Designing a minibinder against a Comamonas general stress protein

The target was a general stress protein from Comamonas: MAQENPREKLWELIKDIRFAMITHQHEHGSLHAAPMTTANKEGMNEDKNLYFLLGRDSDLSRCLSTSSAINVSYADPNKDSYVSVSATGSISDDLALKEQLFSPMAKAWFPDGPSDPNLQILVARVDFAEYWDVKENKLVQLFKMAKSAVTGERPDGMGEHREIKL

The starting minibinder was: SSDYTDEQLRAIIDAQLADLERLFAKRPATEYLDDYRDRFENGKPDSEELAALVKELSDIRLEFLFLGQAAGYDN

Co-folded model of the target and the binder:
Amino acid sequence: MAQENPREKLWELIKDIRFAMITHQHEHGSLHAAPMTTANKEGMNEDKNLYFLLGRDSDLSRCLSTSSAINVSYADPNKDSYVSVSATGSISDDLALKEQLFSPMAKAWFPDGPSDPNLQILVARVDFAEYWDVKENKLVQLFKMAKSAVTGERPDGMGEHREIKL
Amino acid sequence: SSDYTDEQLRAIIDAQLADLERLFAKRPATEYLDDYRDRFENGKPDSEELAALVKELSDIRLEFLFLGQAAGYDN
């Protein structure tokens, strides 16, 4: 029936892990990372964006004007699952998006709700992604999602795959 | 893996709830725990449900802390 799709597997891993470190360029060129909770709700993967609630005065919000290149990294050592997402980050103040993404837990930190003046949305447009399923001895790489799905080419990631080296 | 007995899982959940109550009291979010407490105390969870509660409580702790950091608080 359903064939495993690397894009669908990527989104399943991200949904299951939820918690990421986002690496961004700081104002003086160094790389900084901040912990972030993935805000995407069930089914919110059609536009190829990852969403995060963010404070207006956060370092990440400020530093995106210097460079929009970010990495979103997920790790689950208990399941031996790891995800790296290369993305382009931008800030949205769109109220409809805030309402869609806002959660009961977020009210502890954004007490005015989706209209809280401190609330922004980090929009991470996915440019390239890869995941490691160490227990399955698999490495899968995904180029821009449209290319992987539209061109009829699939990444060679359903079997043995080479590890990424630095 | 499943190295924990039901008694050990219950002890873990008791500790998690106590820790979350202290953590959430700082940012008035303790009512968020009501559904979890009801499932644990009144839901008669079996072994699988106990393990799920451990994971869910760990996840809401991380969600709380990461949202605070993202909001600009040094929590």

All structures and effects on binding described here were predicted computationally rather than measured.

The first variant was R27Q+F64W. The binder's loop residue R27 hydrogen-bonded to the backbone of target A108 and lay against W109, while F64, in the binder's third helix, touched target M105, A108 and W109. The pair appeared to impair predicted binding. Q27 lost the hydrogen bond and the W109 contact, and W64 no longer met A108, so either substitution could have loosened the hold on this target helix.

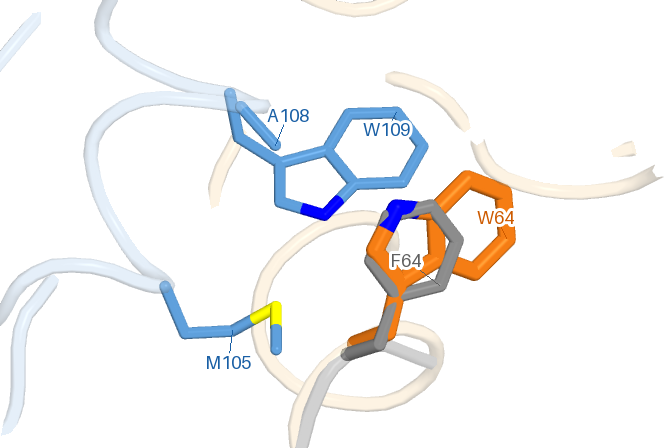
F64W beside target M105, A108 and W109, with the old side chain gray, the new one orange and target residues blue. Here and below, any dashes link polar atoms that lie close in one sampled model; only those that persist from model to model count as bonds in the text.

R27K+K55E+F66V+A71P changed R27 along with three residues of the third helix. K55 grazed target D16, F66 rested on target F19, P35 and M36, and A71 met target F110 and N118. Predicted binding came out far weaker than for the starting design. No reliable bound arrangement emerged, though proline's tendency to break helices is one possible cause.

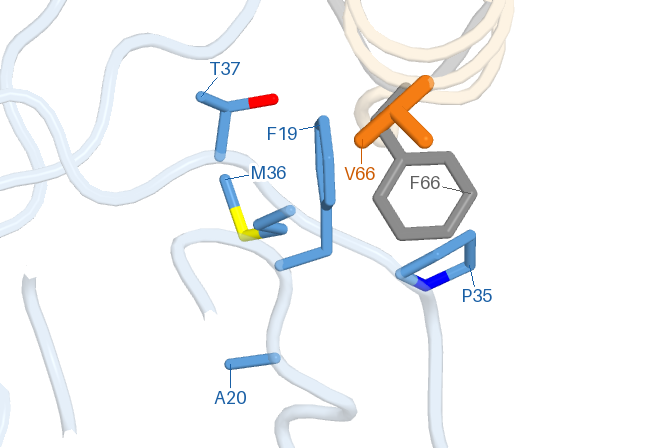
F66V with target F19, P35 and M36.

E63G+F66W enlarged F66 and removed a third-helix glutamate that formed a salt bridge with target R18 and touched F19 and M105. Placed in the starting design, it shifted predicted binding unfavorably. The salt bridge disappeared, W66 lost target M36, and binder R27 lost its hydrogen bond. Glycine may also have made the helix less stable.

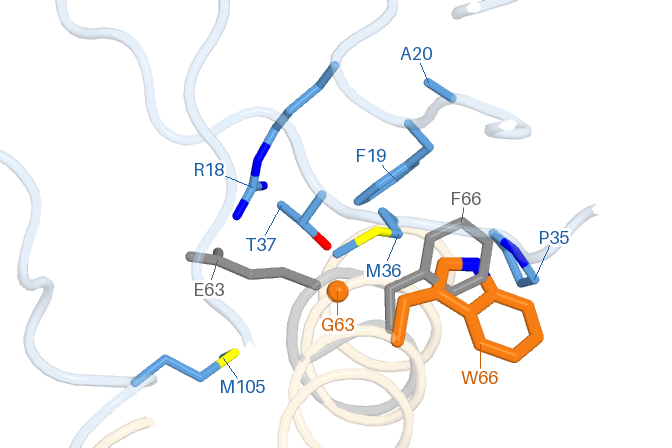
E63G and F66W with target R18, F19, P35 and M36.

F64I+F66I replaced the binder rings that faced target W109 and F19, respectively. It rendered the binder far less sticky in the prediction, with no dependable placement on the target. Isoleucine is also hydrophobic, so shape, size or helix preference probably mattered at one or both positions.

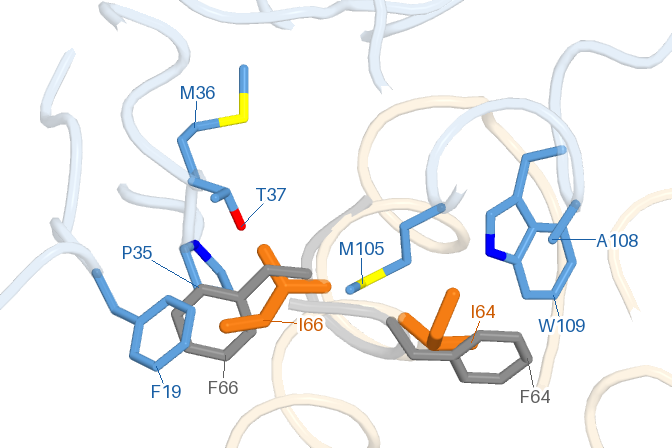
F64I and F66I with target F19, M36, M105 and W109.

E63S+A70W changed the salt-bridging glutamate and A70, a third-helix residue tucked against target M36 and L54, with a backbone hydrogen bond to G55. This appeared to impair predicted binding severely. The modelled complex was too uncertain to interpret, but lost charge pairing and crowding by tryptophan are both plausible.

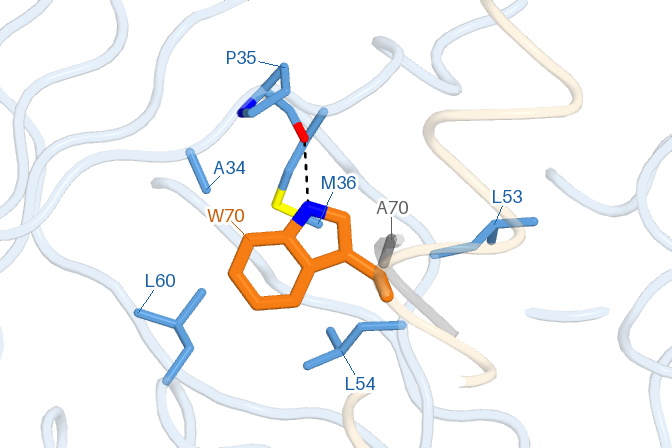
A70W with target M36, L53 and L54.

A70P+A71I replaced both alanines where the binder's backbone hydrogen-bonded to target G55 and N118. Computed binding came out far weaker than for the starting design, again without a trustworthy structure. Proline may have distorted the helix, and branched isoleucine may have hindered its close approach.

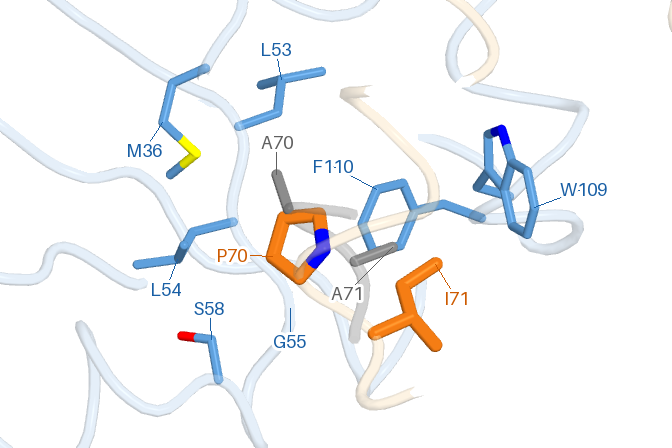
A70P and A71I with target M36, G55 and F110.

F64V+A70M shrank the side chain against target M105, A108 and W109 and lengthened the one against target M36 and L54. It shifted predicted binding sharply for the worse. The binder could not be placed with confidence, so a gap at one site and crowding at the other remain guesses.

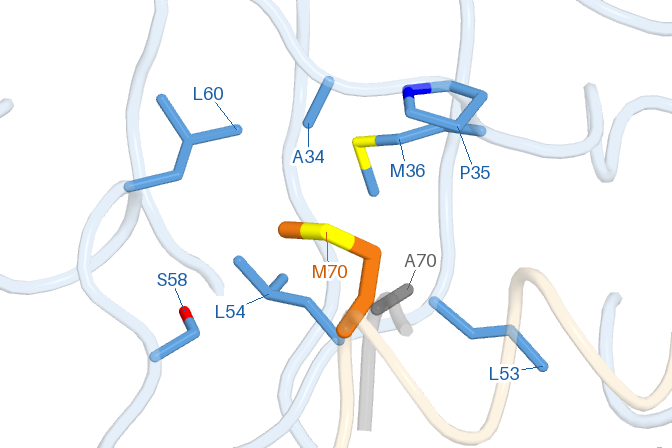
A70M with target P35, M36 and L54.

A29I+G68K altered two small binder residues: A29, in the loop, only brushed target A108, and G68, in the third helix, scarcely reached target W109. The pair made the binder far stickier in the prediction and was carried forward as the best design so far. I29 settled against target K107 and A108, and K68 lay against W109. Binder P28 and E63 also picked up target K107 and T37, respectively, although binder L67 lost A106. The longer side chains probably filled unused space, and replacing glycine may have steadied the helix, but neither substitution was tested alone.

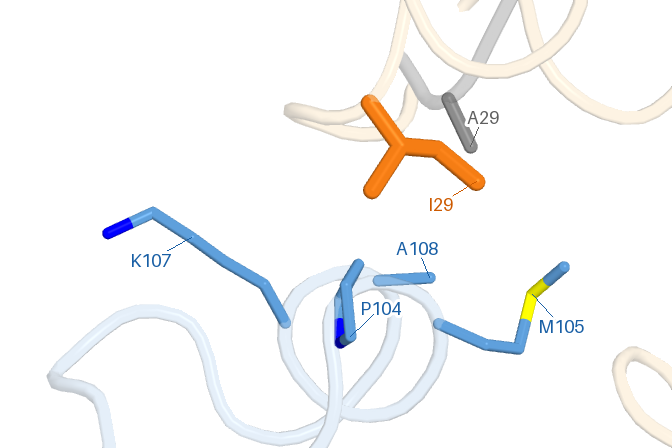
A29I with target P104, M105, K107 and A108.

F24V+I60T+F64M+K68R came next. Binder F24, in the first helix, touched target M105, which I60 in the third helix only skimmed, while F64 and K68 shared target W109. The combination appeared to impair predicted binding greatly relative to the best design so far. M64 and R68 kept their partners and T60 met M105, but V24 lost steady contact, and binder E63 and L67 let go of T37 and W109, respectively. Losing two aromatic rings around M105 may have left a poorer fit.

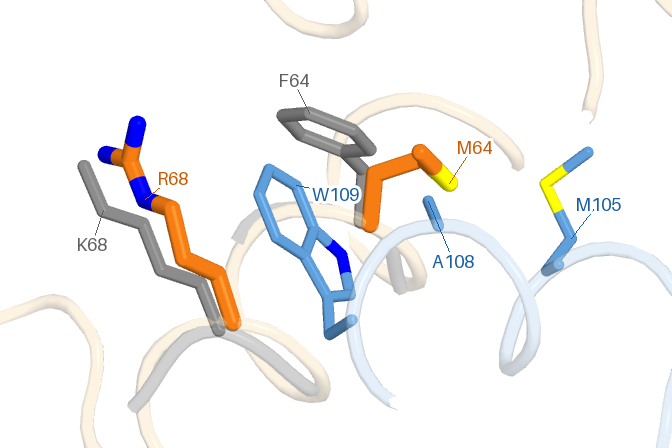
F64M and K68R with target M105, A108 and W109.

E41D+I60V shortened a second-helix residue with no lasting target contact and the isoleucine at the edge of target M105. Predicted binding came out about equal to the best design so far, which was retained. D41 stayed clear of the target and V60 remained marginal, probably explaining why so little changed.

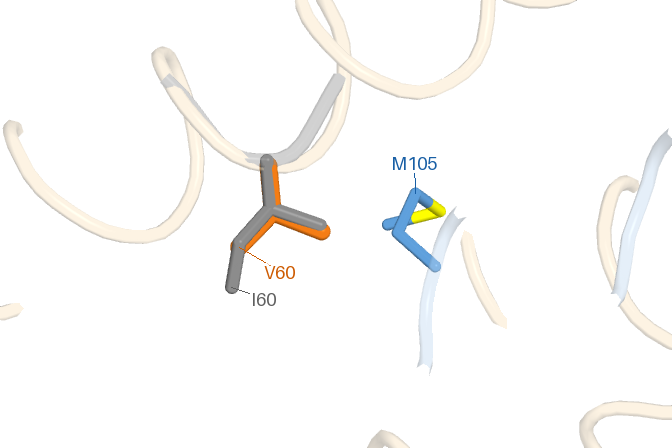
I60V with target M105.

I29F+Y32F+F64M+F66W changed both central phenylalanines, the isoleucine on target K107 and A108, and a second-helix tyrosine on target P104 and M105. Placed in the best design so far, it caused a large unfavorable shift in predicted binding. F29 merely grazed M105, F32 lost P104 and M64 lost A108, while W66 kept its partners. Binder F24 and P28 also lost contacts, suggesting that the loop region no longer sat snugly.

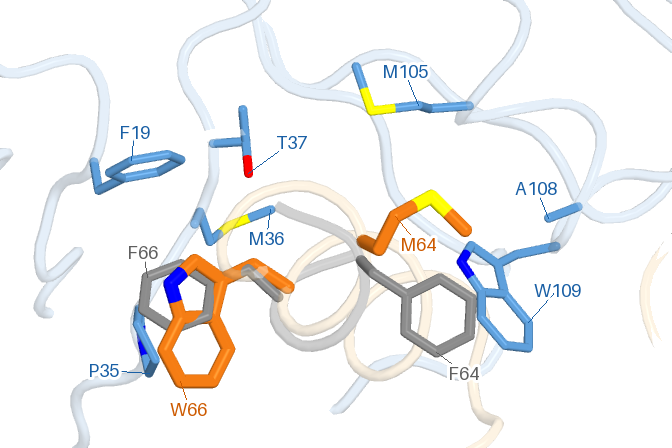
F64M and F66W with target F19, M36, M105 and W109.

Y32F+I60V+A70N+N75Q revisited two residues near target M105, the alanine against target M36, and the binder's terminal asparagine, which had no stable partner. The binder was predicted to be about as sticky as before, and the variant was not kept. F32 held both P104 and M105 this time, and Q75 stayed free. N70 preserved the bond to target G55 and added one to the backbone of P35, while binder F66 lost M36. Position 70 could apparently accept a modest polar side chain.

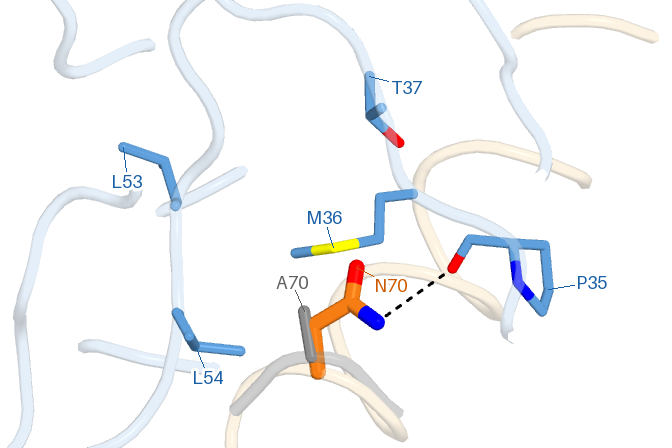
A70N with target P35, M36 and T37.

R27K+E63R replaced the binder residues bonded to the backbone of target A108 and to target R18. It appeared to weaken predicted binding greatly. Both new side chains still touched the target, but those two polar links were gone, as was the bond from binder A71 to target N118. A positive charge near R18 was probably unwelcome, and lysine seemed unable to reproduce arginine's hydrogen bond.

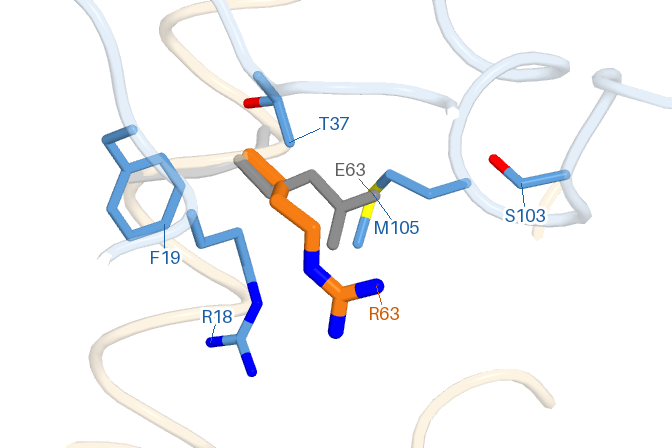
E63R with target R18, F19 and T37.

P28L+A71L changed the loop proline on target K107 and the alanine beside target F110 and N118. Modelled binding came out far weaker than for the best design so far. L71 reached target L53, L54 and W109 as well as F110, but gave up the N118 hydrogen bond. Binder L28 and I29 both came away from K107, and binder F66 and L67 lost contacts too. A looser loop or a leucine wedging the helix outward could have been responsible.

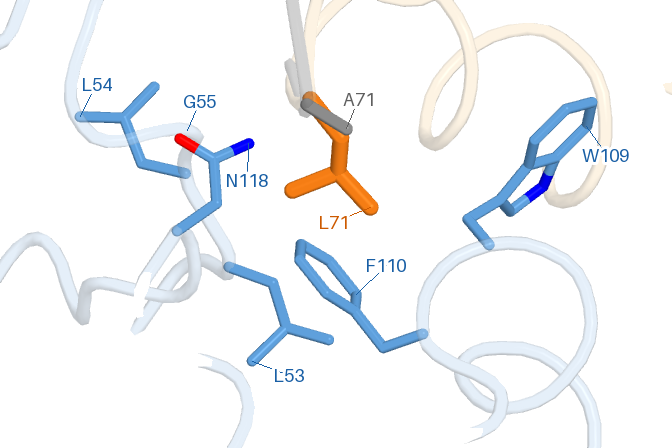
A71L with target L53, L54, W109, F110 and N118.

L62M+L65F+Q69Y+N75Q changed the third helix and the tail. L62 touched target F19 and Q69 touched target P35, while L65 and N75 had no consistent partners. Placed in the best design so far, the set shifted predicted binding favorably and was kept. M62 stayed on F19, F65 remained unengaged, and binder L67 lost target W109. Y69 covered target A34 and P35, and Q75 reached target S58 and D59, hydrogen-bonding to the latter's backbone. The wider footprint probably helped, but N75Q had made no steady contact in an earlier variant, so its role may depend on the accompanying substitutions.

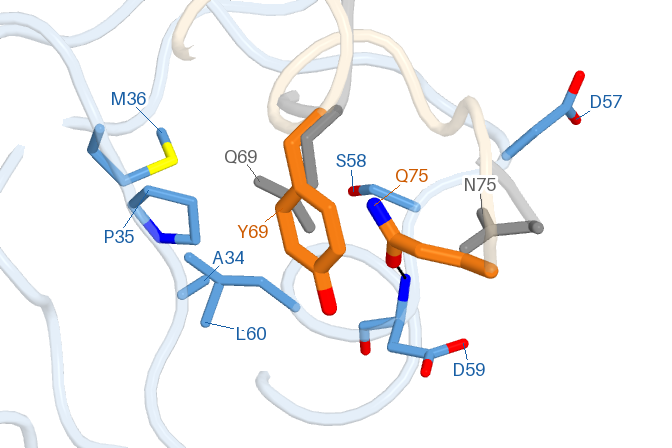
Q69Y and N75Q with target A34, P35, S58 and D59.

The best design overall, predicted to bind far better than the start, carried A29I+L62M+L65F+G68K+Q69Y+N75Q: SSDYTDEQLRAIIDAQLADLERLFAKRPITEYLDDYRDRFENGKPDSEELAALVKELSDIRMEFFFLKYAAGYDQ

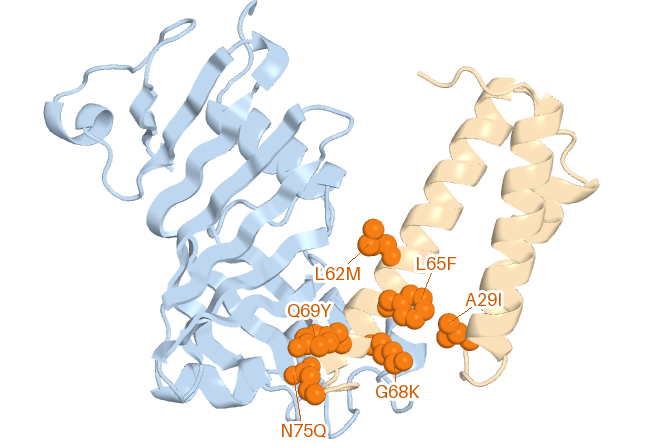
The final complex, with the target pale blue, the binder pale orange and side chains that differ from the start as orange spheres.

The predictions favor a binder that covers two largely hydrophobic target patches: the helix bearing M105, A108 and W109, and the surface formed by F19, P35 and M36. Phenylalanines at binder positions 64 and 66 suit these patches, supported by F24, an aromatic residue at 32 and L67. Binder E63 supplies a negative charge for target R18, and binder R27 reaches the backbone of target A108.

Around that core, the favored binder keeps P28, pairs isoleucine at 29 with lysine at 68, and extends its edge with tyrosine at 69 and glutamine at 75, introduced alongside M62 and F65. Alanines at 70 and 71 suit the close backbone approach to target G55 and N118, with asparagine tolerated at 70. The predictions argue against proline or large hydrophobic residues at those two positions, and against replacing binder R27, E63, F64 or F66, though all of these lessons come from substitutions made in combination.